Q: What surface of the target does the binder cover?

A: The target is a DUF3024 domain-containing protein from Alphaproteobacteria. The binder, a nanobody, covers a patch formed by helices, a glycine-rich loop and neighbouring strand and loop residues. All structures and outcomes here are computer predictions, not measurements.

Q: The target sequence is MYDLRMLYDETVARIEAFDDANGGGVGSYKNKGSCHLYLLETEAPIARLKPTGNGDEVRLGYWSHRRKWEDIDDMGGVVMPLDDALEFIANEAIFWTWT

The starting nanobody, numbered sequentially and not by an antibody scheme, is QVQLVESGGGLVQAGGSLRLSCVVSGSTSRTSIMGWYRQAPGKQRELVAAIGSGGSTYYVDSVKGRFTISKDNAKKTVYLQMNSLKPEDTADYFCNLRRAFRPSVQVWGQGTQVTVSS

Here is the predicted structure of the unmutated complex.
């Protein structure tokens, strides 16, 4: 039997805690090392958080009108620590306009 | 409850300018996203521009460089400055408020008509 504590993912747990503090409604999952955020109600994609390998820094992506993940800028994307990335996502229209 | 009231629409010649206003009454969350949508007769309502609670903006390609969304938090007002207007911009323009995390929960204004004559 798997030790249930071995299924704990700190990044996912931090995202869940942030979502709870902001009213709920966002799910997350890991895919190929990145965290993907989506709306629980519609399953629409919101954001992709790619670890940089430097601490808890992530590179942000959004789901574009071209139906693909795109970086926020043309220099390889905006990078910031996880908590800052979550606050940025909560306040930026681009993550919520296609949902 | 939250209510949105648009104003500033009207008849304008092609190449002209208009500024739309959307006054917000009631309480809003800190993660509110506001936007302008438009609907031409026989067409689906489409996004024009959006502004996040942090002030970031987004524009659809057809209006980029011509339209500017802005806000005045003290007046609880969101603006759409429309320059270089074209007949294709003729539509009912609607203000919209949604919030992050629950964007399907929305409030709409009643709309303001913009007519661009050639």
């Amino acid at each position: 039997m798997y030790d249930l504590r071995m299924l704990y993912d700190e990044t996912v747990a931090r995202i869940e805690a942030f979502d709870d503090a902001n009213g709920g409604g966002v799910g997350s999952y890991k895919n190929k090392g990145s965290c993907h955020l989506y709306l629980l109600e519609t399953e629409a994609p919101i954001a992709r958080l790619k670890p940089t390998g430097n601490g808890d820094e992530v590179r942000l992506g959004y789901w574009s009108h071209r139906r693909k993940w795109e970086d926020i800028d043309d220099m390889g994307g905006v990078v910031m620590p996880l908590d800052d990335a979550l606050e940025f996502i909560a306040n930026e229209a681009i993550f919520w306009t296609w949902t | 409850q939250v209510q949105l009231v648009e104003s500033g629409g009207g008849l304008v010649q092609a190449g002209g300018s208009l500024r739309l206003s959307c006054v917000v009454s009631g309480s809003t969350s800190r993660t509110s996203i506001m936007g302008w949508y438009r609907q031409a007769p026989g067409k689906q309502r489409e996004l024009v521009a959006a502004i996040g609670s942090g002030g970031s903006t987004y524009y659809v390609d057809s209006v980029k460089g011509r339209f500017t969304i802005s806000k005045d938090n003290a007046k609880k007002t969101v603006y759409l400055q429309m320059n270089s207007l074209k007949p294709e911009d003729t539509a009912d323009y609607f203000c919209n408020l949604r919030r992050a995390f629950r964007p399907s929960v929305q409030v709409w204004g009643q709309g303001t008509q913009v007519t661009v004559s050639s």

Each trial edits the parent, the best nanobody so far. What happens with R30I + R102G?

A: In CDR1, R30 forms a salt bridge with target E87 and a hydrogen bond with N22. In CDR3, R102 hydrogen-bonds to the backbone of target G23 and G24. The variant comes out behind in the prediction, with no reliable pose. Neither replacement has a side chain that can hydrogen-bond, a likely cost, though either edit could be responsible.

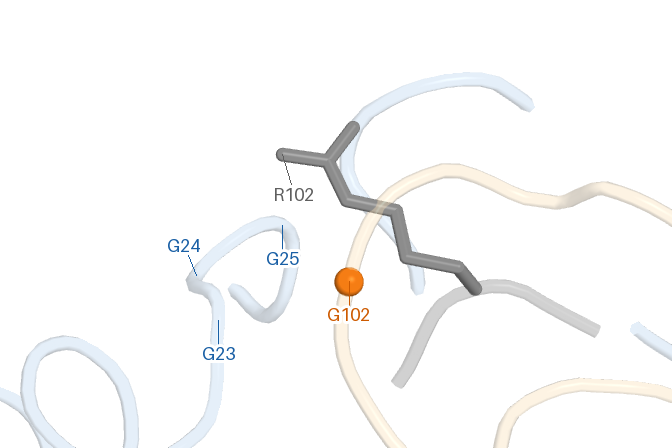
R102G beside target G23, G24 and G25, with the old side chain gray, the new one orange and target residues blue. In every panel, a dashed line is a polar contact in that particular model; the discussion ignores those that don't recur across predictions.

Q: What about P103I?

A: This CDR3 proline rests against target L39 and W96. Isoleucine makes a poorer predicted binder that the model cannot place with confidence. Since both residues are nonpolar, proline's compact shape or its restraint on the loop may be what matters.

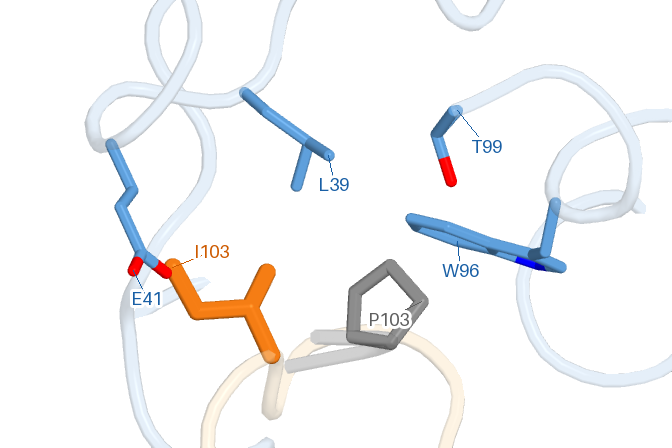
P103I laid onto the parent's pose, near target L39, E41, W96 and T99.

Q: And G54L, in CDR2?

A: The glycine only grazes target N91. Predicted binding is essentially unchanged, so the parent stays. Leucine lies against N91, and binder T31 settles against target A90. There seems to be room here, but little reward for covering a polar residue with a nonpolar one.

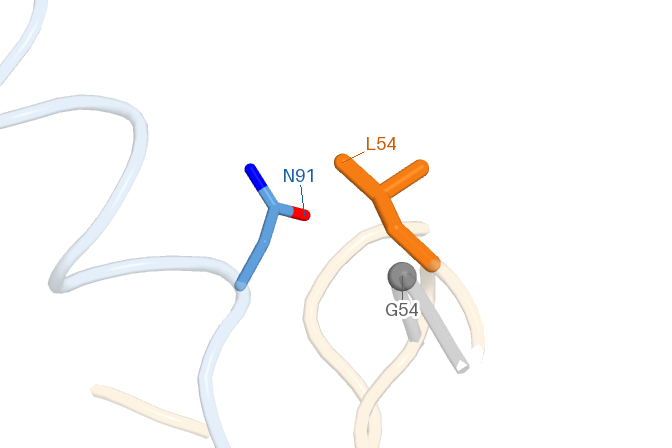
G54L beside target N91.

Q: How does P103F fare?

A: It replaces the proline that meets target L39 and W96. The variant is less likely to bind, by the model, and has no dependable pose. As with isoleucine, more nonpolar bulk apparently cannot stand in for proline's ring.

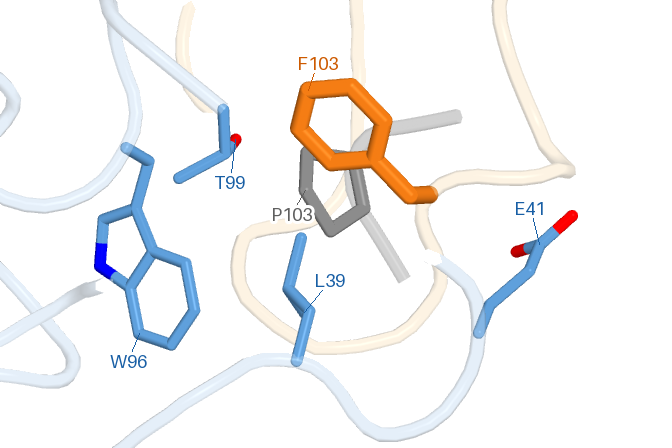
P103F laid onto the parent's pose, near target L39, E41, W96 and T99.

Q: What does S56L + Y58F do?

A: Both sit in CDR2. S56 hydrogen-bonds to target E92 and the backbone of A93, while Y58 leans on target I94 and W98. The pair is predicted to strengthen binding greatly and becomes the parent. L56 lies against target E92 and I94, hydrogen-bonding to E92 through its own backbone, and F58 meets T97 and W98. Binder R99 loses a hydrogen bond to the backbone of target N22, and binder A100 leaves target A90. Burying nonpolar surface probably outweighs those losses, though neither edit can be credited alone.

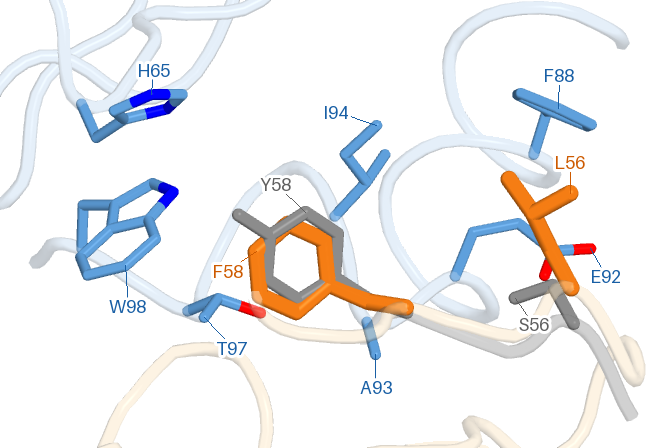
S56L + Y58F among target H65, F88, E92, A93, I94, T97 and W98.

Q: What about T31M + R102W?

A: T31, in CDR1, brushes target N22 and A90, and R102 bonds to the backbone of target G23 and G24. This design falls far behind in the prediction, without a trustworthy pose. Tryptophan may suit the loop's exposed backbone less than a flexible hydrogen-bond donor does, or methionine may crowd the helices.

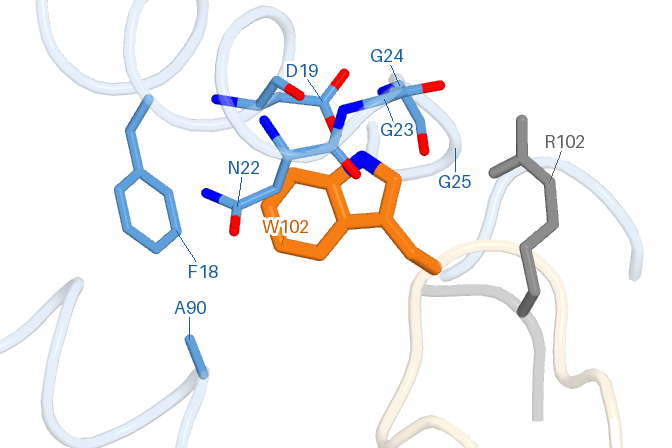
R102W laid onto the parent's pose, near target F18, D19, N22, G23, G24, G25 and A90.

Q: And T31P + F101N?

A: T31 makes only that light contact, while F101 in CDR3 nestles among target F18, N22, V26, A90 and W96. The result is a much poorer predicted binder whose placement is uncertain. A small polar asparagine would probably leave that largely hydrophobic pocket underfilled, although proline could also distort CDR1.

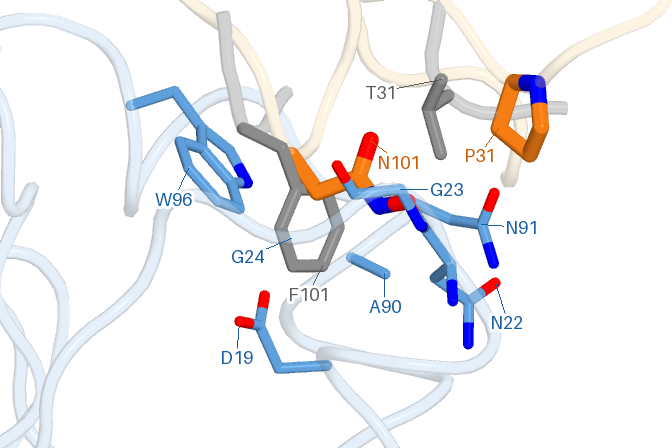
T31P + F101N near target D19, N22, G23, G24, A90, N91 and W96.

Q: What happens with R30V?

A: The arginine pairs with target E87 and N22. Valine is predicted to weaken binding. It merely skims target N91, and new contacts from binder T31 and A100 to target A90 do not compensate. This single edit suggests that arginine's reach and charge matter, consistent with the earlier variant carrying isoleucine here.

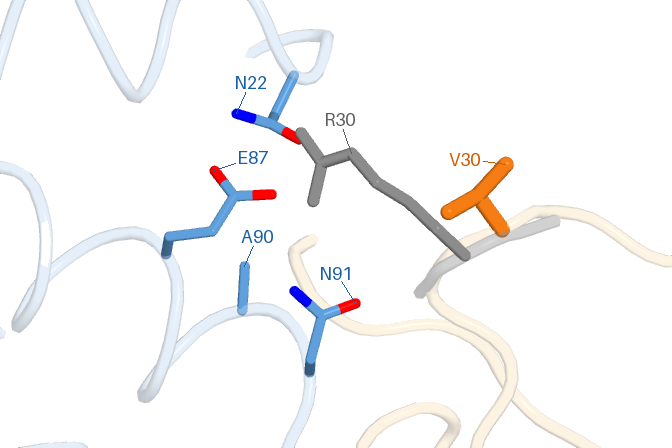
R30V near target N22, E87, A90 and N91.

Q: How about I51V + L56T?

A: In CDR2, I51 scarcely reaches target A93, while L56 covers target E92 and I94. The variant is far less likely to bind, by the model. V51 remains marginal, and T56 touches and hydrogen-bonds to E92 but leaves I94. Binder R99 and A100 regain their contacts with target N22 and A90. Losing leucine's nonpolar cover is a plausible cause, though V51 might alter the loop's support.

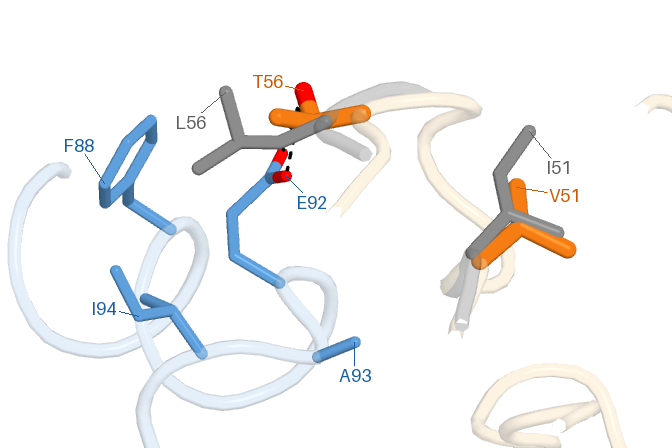
I51V + L56T near target F88, E92, A93 and I94.

Q: What does M34I + F58W do?

A: M34, in CDR1, has no lasting contact with the target, and F58 rests on target T97 and W98. The pair comes out ahead in the prediction and is carried forward. I34 also stays off the interface, while W58 adds target I94. Binder G55 gains a backbone hydrogen bond to target E92, and binder A100 and P103 meet target A90 and T99, respectively. Fuller coverage of the hydrophobic patch may help, but an indirect effect of I34 is also possible.

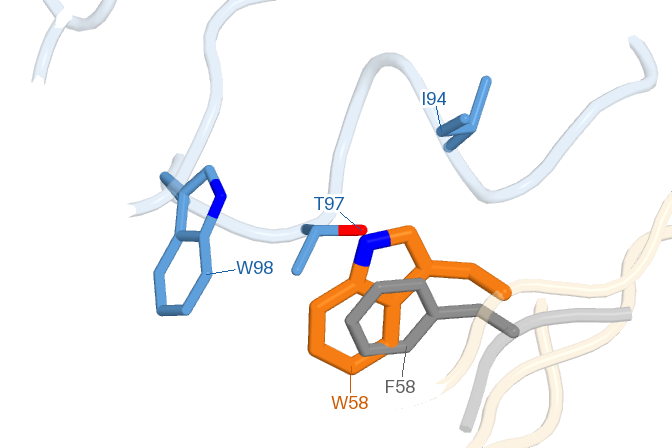
F58W beside target I94, T97 and W98.

Q: And R99N, in CDR3?

A: In this parent, R99 makes no persistent contact with the target. Asparagine is predicted to weaken binding sharply, and no convincing pose emerges. The contacts do not explain this; perhaps arginine supports the shape of CDR3.

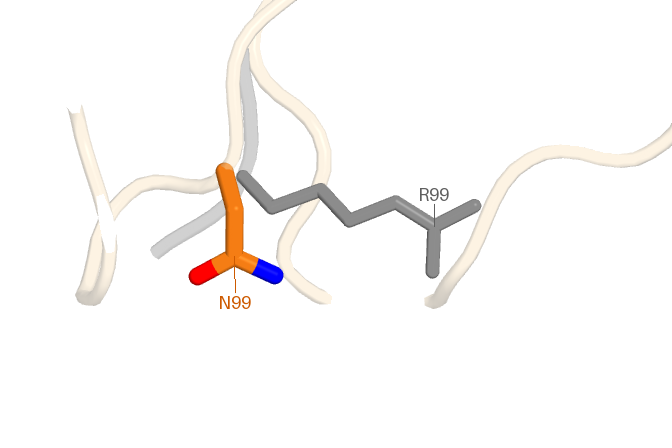
R99N laid onto the parent's pose, with no target residue close enough to draw.

Q: What about W58I?

A: The tryptophan spans target I94, T97 and W98. Isoleucine gives a better predicted binder, which becomes the parent. It keeps those partners and adds target A93. Binder framework residue L47 now reaches target W98, while binder P103 leaves target T99. The patch seems to reward a close nonpolar fit more than size or an aromatic ring.

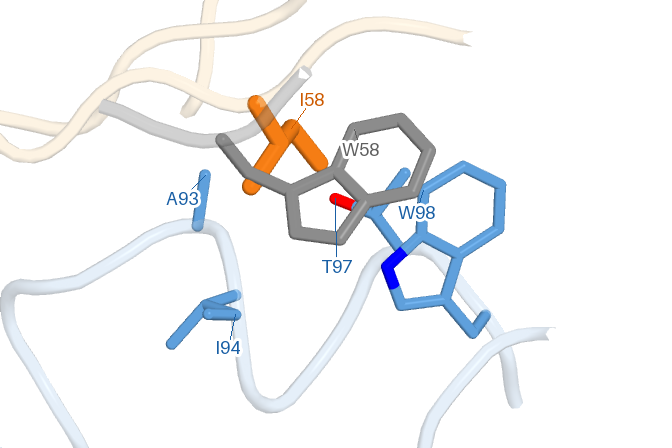
W58I beside target A93, I94, T97 and W98.

Q: How does P103F fare in this parent?

A: Here the proline sits against target L39. Phenylalanine comes out behind in the prediction, making only glancing contact with L39. Binder R98 and R102 lose their hydrogen bonds to the backbone of target W96 and G24, respectively, and binder A100 leaves target A90. Losses spread along CDR3 support the idea that proline holds the loop in shape.

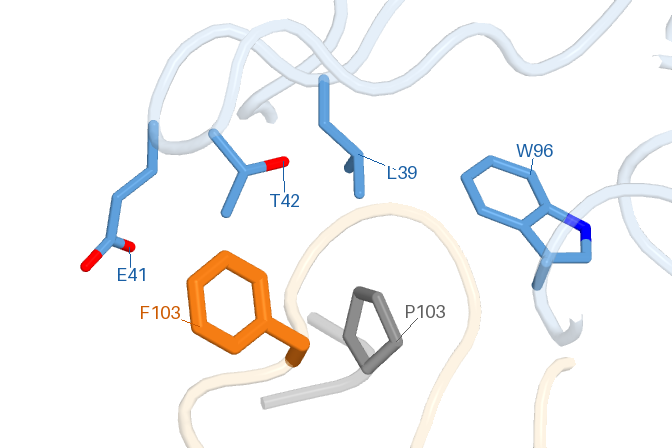
P103F near target L39, E41, T42 and W96.

Q: And L56Y + R102K?

A: L56 now lies against target F88 and E92, and R102 bonds to the backbone of target G23 and G24. By the model, the variant is less likely to bind. K102 keeps those bonds. Y56 retains the E92 contacts, trades target F88 for I72 and I94, and hydrogen-bonds to the backbone of I72. The contacts offer no clear explanation: tyrosine may fit less snugly, or lysine may hold the loop less well.

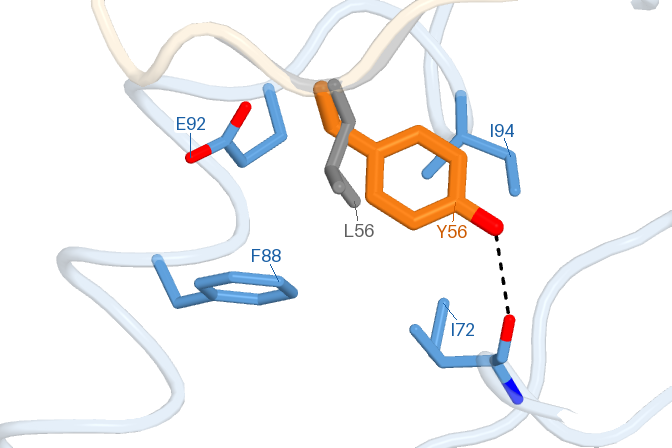
L56Y near target I72, F88, E92 and I94.

Q: What happens with T31V + F101K?

A: T31 lightly touches target N22 and A90, and F101 fills the pocket lined by target F18, V26 and W96. The design is a far poorer predicted binder, with no settled pose. Burying lysine's charge there is probably costly, although T31 changes too, as it does alongside F101N.

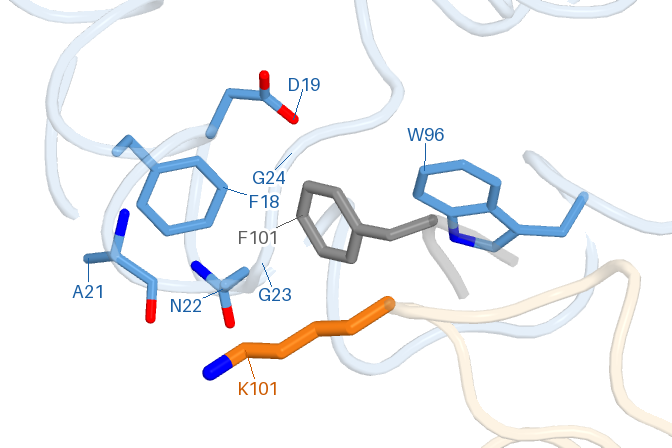
F101K laid onto the parent's pose, near target F18, D19, A21, N22, G23, G24 and W96.

Q: And G52D + S104A?

A: G52 in CDR2 just brushes target N91 and A93, and S104 in CDR3 hydrogen-bonds to target E41. Together the edits are predicted to weaken binding greatly, leaving the pose unresolved. Aspartate may crowd a tight spot near the acidic target E92, and alanine lacks the hydroxyl to bond with E41. Either could account for the drop.

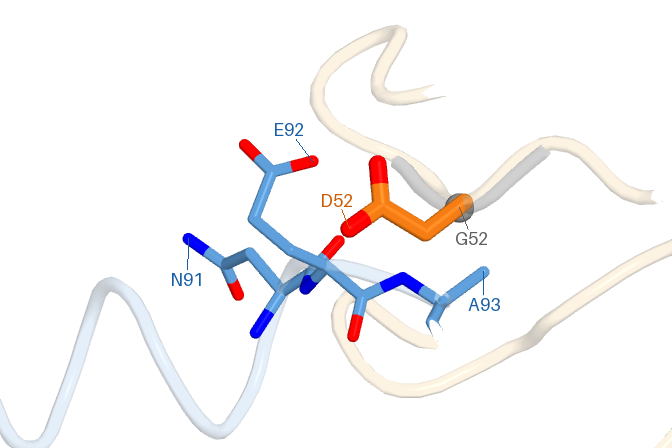
G52D laid onto the parent's pose, near target N91, E92 and A93.

Q: Which design is best overall?

A: The one carrying M34I + S56L + Y58I. It comes out far ahead of the start in the prediction, with a confidently modelled interface.

Its sequence is QVQLVESGGGLVQAGGSLRLSCVVSGSTSRTSIIGWYRQAPGKQRELVAAIGSGGLTIYVDSVKGRFTISKDNAKKTVYLQMNSLKPEDTADYFCNLRRAFRPSVQVWGQGTQVTVSS

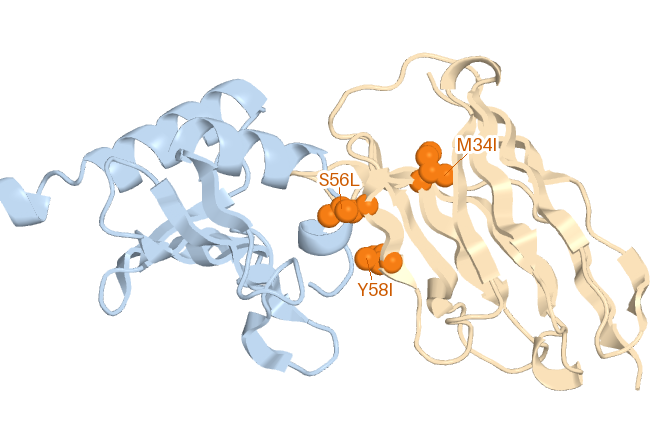
The final complex, with the target pale blue, the binder pale orange and side chains that differ from the start as orange spheres.

Q: What does this target want from a binder?

A: The predictions favor nonpolar, aliphatic side chains in CDR2: leucine at binder position 56 against target F88 and E92, and isoleucine at 58 against target A93, I94, T97 and W98. Binder I33, L47 and V60 extend the nonpolar contact over target A93, W96, T97 and W98.

They also favor keeping the binder's CDR3 intact, with F101 in the hydrophobic pocket, P103 beside target L39, and R99 despite its lack of direct contact. Polar anchors complete the interface: binder R30 to target E87 and N22, R98 to the W96 backbone, R102 to the glycine loop, and S104 to E41.

Single edits argue against a short nonpolar residue at binder position 30, asparagine at 99 and bulky replacements at 103, while leucine at 54 gains nothing. Paired edits, with less certainty, argue against polar or charged residues at 101, threonine or tyrosine at 56, aspartate at 52, and replacing T31, R102 or S104.